Designing a minibinder against the phage PhiH1 repressor protein

Target, the phage PhiH1 repressor protein: MSKVDDTLLEWLDDHDIAATPKVICVNLETAVSYSQVNRRLWRLEENDMVFRDPDRNDYYAITDLGRRYLHDSDASAADFPDKANEQQ

Starting binder: SEEEEEEEESKKLAKKKVKELRDEMEKIMKEAATADKARRAVLESELEEIFDELLDLYNKYMNGDDELGETLRKALDIAEENIEILEALQ

In silico complex, binder last:
């Protein structure tokens, strides 16, 4: 997973929509190229982190797996079993 | 049927195009091994164009032929790896 991958997933999660690579690229605050966005979205789809609408092949949306990745990344070790953190 | 024959011809042309693009990537990577920084940037741009062409083909056939789809996924994986190699050299 790259920094661009995290940015793409965060954008899709925050907006909770299906979007084209162009829409995503234009709205990112990071300086990434359209080619880079396309390339990373393809890899993310291959890893089941995003998916495309079957009727509209250019619209990408985040999967449950992608959201879990973001949740685990943001929480760091908070969601993993650990004797020091077993307060629940 | 006539539609089935047209689809088979289209897939045959796509397979030929994928082979041509993979051959082109081999030539690009061979040149990149001895290229200076400015030339490598041009070669990287050419790889990005190849990736886009392969992606267009993949999007057209991704739900159909398992053999062609796998061929395209492999070609895309190669193209991405080649781009990453050139990016790392910069």
């Amino acid at each position: 997973m790259s920094k661009v991958d995290d940015t793409l997933l965060e954008w899709l999660d925050d907006h909770d929509i299906a979007a084209t690579p162009k829409v995503i690229c234009v709205n990112l605050e990071t300086a990434v190229s359209y080619s880079q966005v396309n390339r990373r979205l393809w890899r993310l789809e291959e890893n089941d982190m995003v998916f495309r609408d079957p009727d509209r092949n250019d619209y990408y949306a985040i999967t449950d797996l992608g959201r879990r990745y973001l949740h685990d990344s943001d929480a760091s070790a908070a969601d993993f079993p650990d004797k020091a953190n077993e307060q629940q | 049927s006539e539609e089935e024959e047209e689809e088979e011809e289209s897939k045959k042309l796509a397979k030929k195009k994928v082979k041509e693009l993979r051959d082109e990537m081999e030539k690009i990577m061979k040149e990149a091994a001895t290229a200076d920084k400015a030339r490598r940037a041009v070669l990287e741009s050419e790889l990005e164009e190849i990736f886009d062409e392969l992606l267009d083909l993949y999007n057209k056939y991704m739900n159909g032929d398992d053999e062609l789809g796998e061929t395209l996924r492999k070609a895309l994986d190669i193209a991405e790896e080649n781009i990453e190699i050139l990016e790392a050299l910069q």

Every structure and every statement about binding here comes from computation, not experiment.

1. What happens with arginine in place of the binder's Glu80, asparagine in place of Glu84 and glutamine in place of Glu87? These helix 3 glutamates form salt bridges with the target's Arg39, Arg40 and Arg43, and Glu80 also rests against its Trp42. Prediction: The swaps are expected to reduce affinity sharply, and no reliable complex emerges. Removing three negative charges and adding a positive one probably leaves the binder ill-matched to this arginine cluster. The starting binder remains the parent sequence, the best design so far.

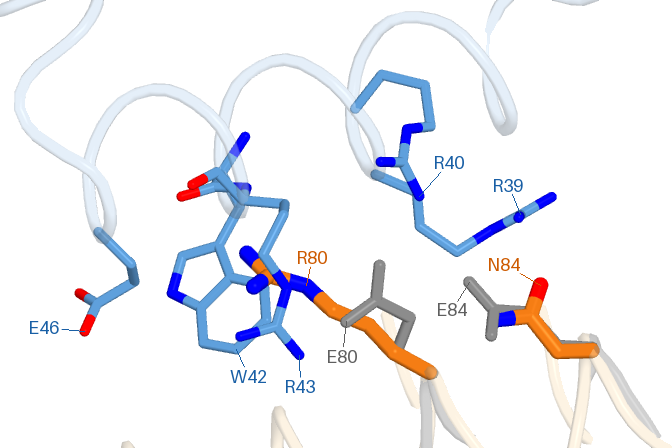
Arginine at binder position 80 and asparagine at 84, overlaid on the parent's pose near target Arg39, Arg40 and Arg43, with old side chains gray, new ones orange and target residues blue. Dashes in these pictures mark polar contacts in a single prediction; the text goes by what most predictions agree on, which may be fewer bonds.

2. How does histidine fare in place of Asn59? This helix 2 asparagine hydrogen-bonds to the target's Arg52 and, through a backbone contact, to its Asn57. Prediction: The ranking is essentially unchanged, so the parent sequence stays. Histidine lies against Arg52 and hydrogen-bonds to the target's Glu45, while the binder's Met62 loses Arg52. One set of polar contacts seems to substitute for another.

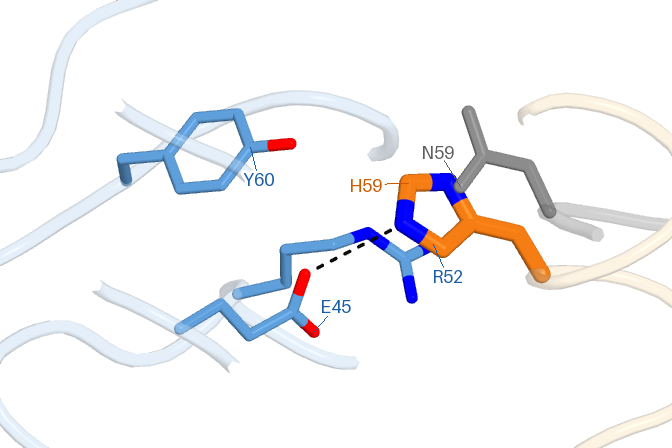
Histidine in place of binder Asn59, with target Glu45, Arg52 and Tyr60.

3. Suppose the binder has methionine in place of Lys11, asparagine in place of Asp52 and aspartate in place of Glu80? Lys11, in helix 1, has no lasting target contact; Asp52, in helix 2, grazes the target's Ser35; Glu80 bridges to its Arg40 and Arg43. Prediction: This combination is predicted to boost binding and becomes the parent sequence. Asn52 hydrogen-bonds to Ser35, Asp80 pairs with the target's Arg39 and Arg43, and Met11 stays clear of the interface. The new hydrogen bond or the shorter acid may help, but this step cannot separate them.

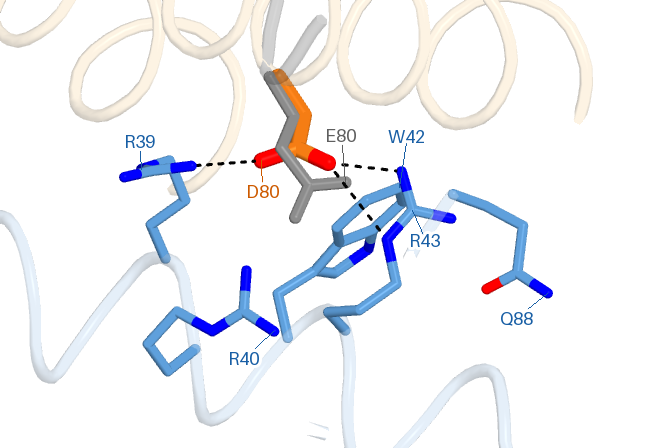
Aspartate in place of binder Glu80, with target Arg39, Arg40, Trp42 and Arg43.

4. What about asparagine in place of Ser1 and alanine in place of Glu84? The binder's first residue makes no steady contact, whereas Glu84 pairs with the target's Arg40. Prediction: The effect is neutral, and neither swap is kept. Asn1 remains uninvolved, and Ala84 only brushes the target's Arg39. The lost salt bridge appears dispensable, perhaps because neighboring binder acids still face the arginines.

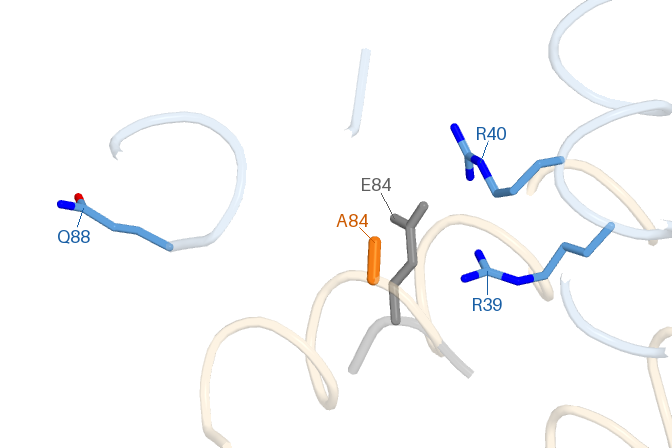
Alanine in place of binder Glu84, with target Arg39 and Arg40.

5. Does it matter if lysine stands in place of Arg73 and leucine in place of Ile83? On helix 3, Arg73 forms a salt bridge with the target's Glu46, and Ile83 leans on its Arg39. Prediction: The variant ranks about level with the parent sequence, which is retained. Lys73 touches Glu46 without the salt bridge, and Leu83 still meets Arg39. Preserving the positive charge and the hydrophobic bulk is apparently enough.

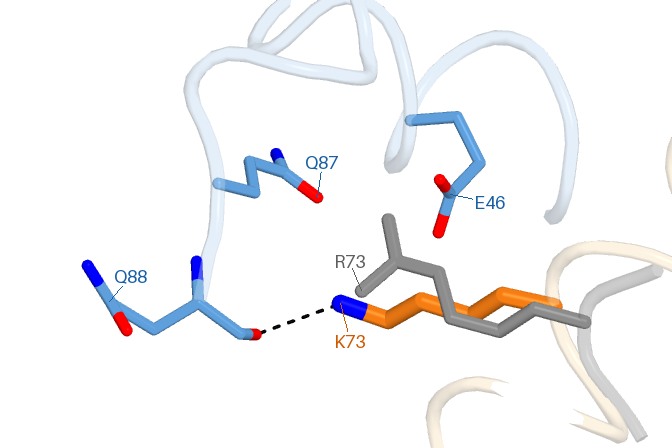
Lysine in place of binder Arg73, near target Glu46.

6. What follows from isoleucine in place of Tyr58 and arginine in place of Leu76? From helices 2 and 3 respectively, both original residues press against the target's Trp42. Prediction: The design ranks lower and is set aside. Arg76 still reaches Trp42, but Ile58 has no stable contact, and the binder's Asn59 and Met62 lose their hold on the target's Arg52. New contacts appear around the target's Ser35, suggesting that the binder shifts when the tryptophan's surroundings change.

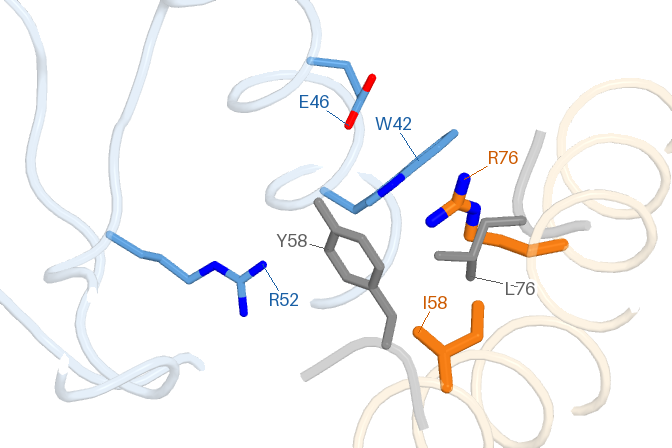
Isoleucine at binder position 58 and arginine at 76, with target Trp42, Glu46 and Arg52.

7. And with aspartate in place of Glu48 and glutamate in place of Leu76? Glu48, on helix 2, lies against the target's Ser35, and Leu76 against its Trp42. Prediction: The effect is negative, so both swaps are dropped. The shorter Asp48 scarcely reaches Ser35, while Glu76 stays on Trp42. A charged group may be a poor replacement for leucine beside that largely nonpolar ring, though either swap could be responsible.

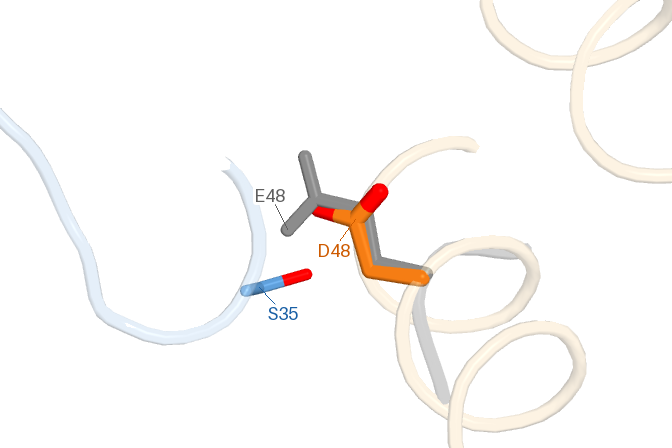
Aspartate in place of binder Glu48, beside target Ser35.

8. What does lysine do in place of Glu44? This helix 2 glutamate has no persistent contact with the target. Prediction: The swap is expected to enhance affinity and joins the parent sequence. Lys44 makes no persistent contact either, so contacts do not explain the gain. Both proteins are acidic overall, and reduced long-range repulsion is one possibility.

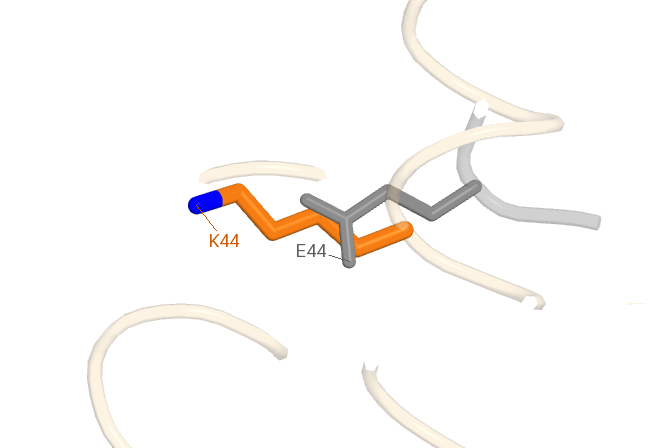
Lysine in place of binder Glu44, with no target residue near enough to draw.

9. How does the binder respond to valine in place of Leu55 and alanine in place of Glu81? Leu55, on helix 2, sits against the target's Asn38 and Trp42, while Glu81, on helix 3, just skims its Arg43. Prediction: These swaps are predicted to diminish binding greatly and are discarded. Val55 loses Trp42 and hardly touches Asn38, and Ala81 has no steady partner. Lost packing on the tryptophan is a plausible cause, evidently not offset by new bonds from the binder's Tyr58 and Arg73 to the target's Glu46.

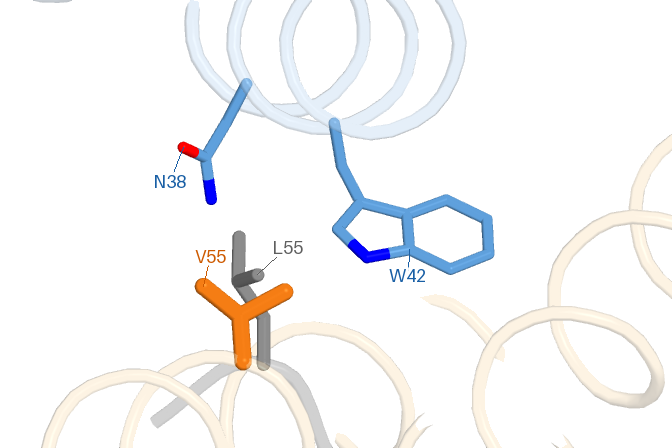
Valine in place of binder Leu55, with target Asn38 and Trp42.

10. What if we put arginine in place of Phe51, glutamate in place of Asp77 and glutamate in place of Asp80? Phe51, on helix 2, nestles against the target's Arg39 and Trp42. Asp77 pairs with the target's Arg43, and Asp80 with its Arg39, Arg40 and Arg43. Prediction: The variant ranks far lower, has no dependable binding pose and is not kept. The starting binder already accommodated Glu80, so suspicion falls more on Arg51, which trades an aromatic ring for a positive charge near Arg39. The longer Glu77 could also contribute.

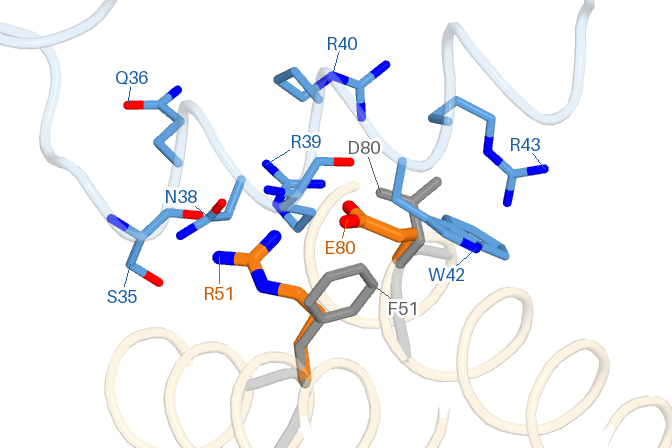
Arginine at binder position 51 and glutamate at 80, overlaid on the parent's pose near target Arg39, Arg40, Trp42 and Arg43.

11. Where do we land with arginine in place of Glu48 and phenylalanine in place of Leu76? Glu48 now only grazes the target's Ser35, and Leu76 rests on its Trp42. Prediction: The effect is strongly negative, and the parent sequence stands. With no trustworthy pose, there are no new contacts to read. Phenylalanine may crowd Trp42, or Arg48 may be repelled by the target's arginines.

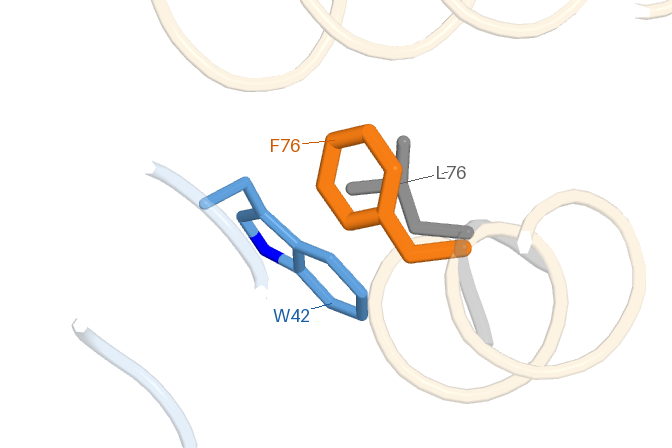
Phenylalanine in place of binder Leu76, overlaid on the parent's pose beside target Trp42.

12. What does valine in place of Leu55 do alone? The leucine contacts the target's Asn38 and Trp42. Prediction: A large reduction in affinity is expected, and the swap is not adopted. Val55 keeps Asn38 but misses Trp42; the binder's Tyr58 also leaves that ring, and Asp80 loses the target's Arg40. In this parent sequence, valine seems too short to reach the tryptophan, and it could account for step 9 by itself.

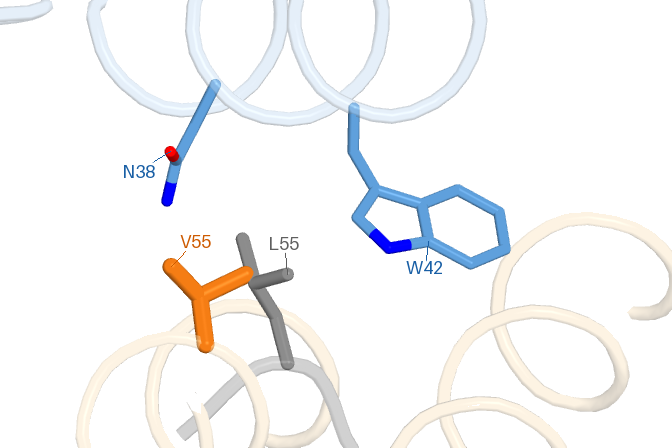
Valine as the sole swap, in place of binder Leu55, with target Asn38 and Trp42.

13. And alanine alone in place of Leu76? This leucine meets the target's Trp42 from helix 3. Prediction: The design ranks lower, leaving the parent sequence as it is. Ala76 still touches Trp42, and the binder's Arg73 joins it, but Asp77 loses its salt bridge to the target's Arg43, and Asp80 and Glu84 lose theirs to its Arg40. Helix 3 probably repositions around the smaller side chain without gaining enough in return.

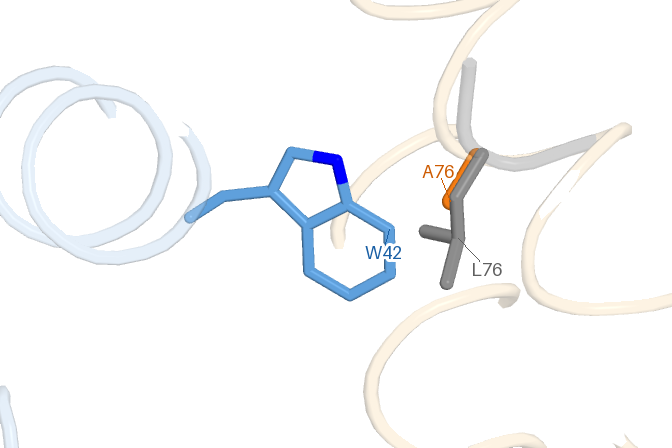
Alanine in place of binder Leu76 beside target Trp42, with the earlier binder overlaid on the new pose.

14. What comes of phenylalanine in place of Tyr58 and serine in place of Arg73? Tyr58 lies on the target's Trp42, and Arg73 on its Glu46. Prediction: The pair is predicted to diminish binding and is left behind. Phe58 maintains the ring contact, but Ser73 barely reaches Trp42 or Glu46. Since lysine was tolerated at 73, losing a long, positive side chain is a reasonable explanation, although the missing tyrosine hydroxyl may matter too.

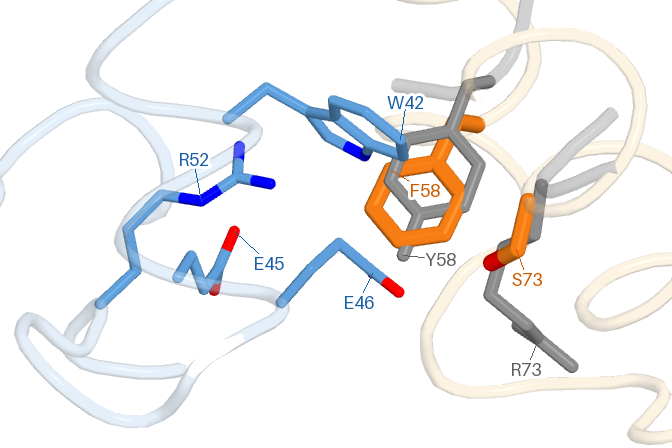
Phenylalanine at binder position 58 and serine at 73, with target Trp42, Glu45, Glu46 and Arg52.

15. What happens with both valine in place of Leu55 and alanine in place of Leu76? The two leucines contact the target's Trp42 from different helices, and Leu55 also touches its Asn38. Prediction: Together the swaps are expected to enhance affinity, though each ranked lower alone, and both enter the parent sequence. Val55 and Ala76 both contact Trp42. The salt bridges lost in step 13 are lost again, but the binder's Glu48, Phe51 and Asn52 gain packing on the target's Ser35, Asn38 and Tyr34, respectively. Shortening both side chains may let the two helices settle against the tryptophan together, whereas shortening one leaves an uneven fit.

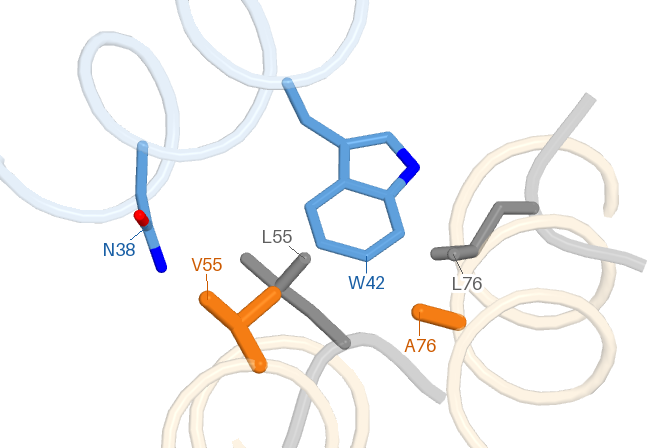
Valine at binder position 55 and alanine at 76, with target Asn38 and Trp42.

16. What about tryptophan in place of Phe51, glycine in place of Asn59 and leucine in place of Glu87? Phe51 fits against the target's Asn38, Arg39 and Trp42; Asn59 hydrogen-bonds to its Arg52 and Asn57; Glu87 pairs with its Arg39. Prediction: The variant ranks much lower, yields no credible complex and is discarded. Tryptophan may be too bulky, glycine can loosen a helix, and leucine cannot form a salt bridge, but the blame cannot be assigned to one swap.

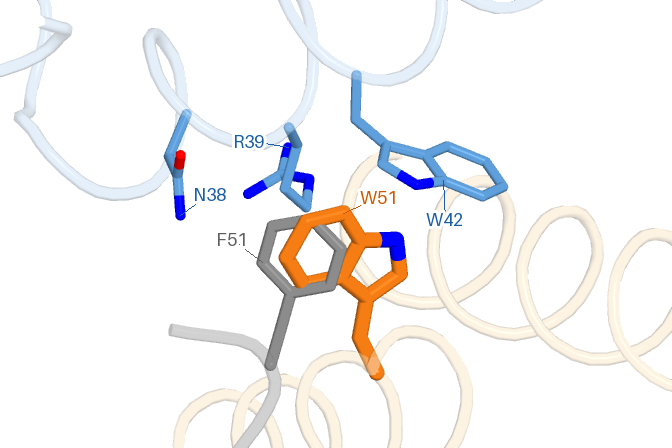
Tryptophan in place of binder Phe51, overlaid on the parent's pose near target Asn38, Arg39 and Trp42.

The best design comes from step 15 and ranks far higher than the start, with a confidently predicted interface. It carries Met11, Lys44, Asn52, Val55, Ala76 and Asp80.

Final binder: SEEEEEEEESMKLAKKKVKELRDEMEKIMKEAATADKARRAVLKSELEEIFNELVDLYNKYMNGDDELGETLRKAADIADENIEILEALQ

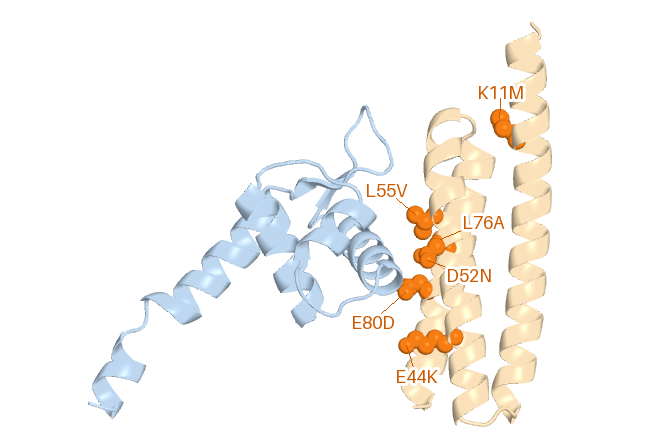
The whole final complex, with the target pale blue, the binder pale orange and side chains that differ from the start as orange spheres.

What does this target want from a binder? The predictions favor a snug, mostly nonpolar surface around the target's Trp42, built from binder helices 2 and 3: aromatic Phe51 and Tyr58, with small Val55 and Ala76 adopted as a pair. They also favor acids facing the target's arginines. The binder's Asp80 bridges to Arg39 and Arg43, and Glu87 to Arg39, while Glu84 appeared dispensable when tested.

Around this core, the favored design has a long, positive side chain at binder position 73 for the target's Glu45 and Glu46. It uses hydrogen-bonding residues at 52, for the target's Ser35 and Asn38, and at 59, for its Arg52 and Asn57. Lysine is preferred to glutamate at 44, away from the interface.

The predictions argue against shortening only one of binder positions 55 and 76. With less certainty, because the swaps came in groups, they also disfavor stripping the acids from helix 3, placing charged or larger side chains at 51 or 76, and giving up the ring at 58.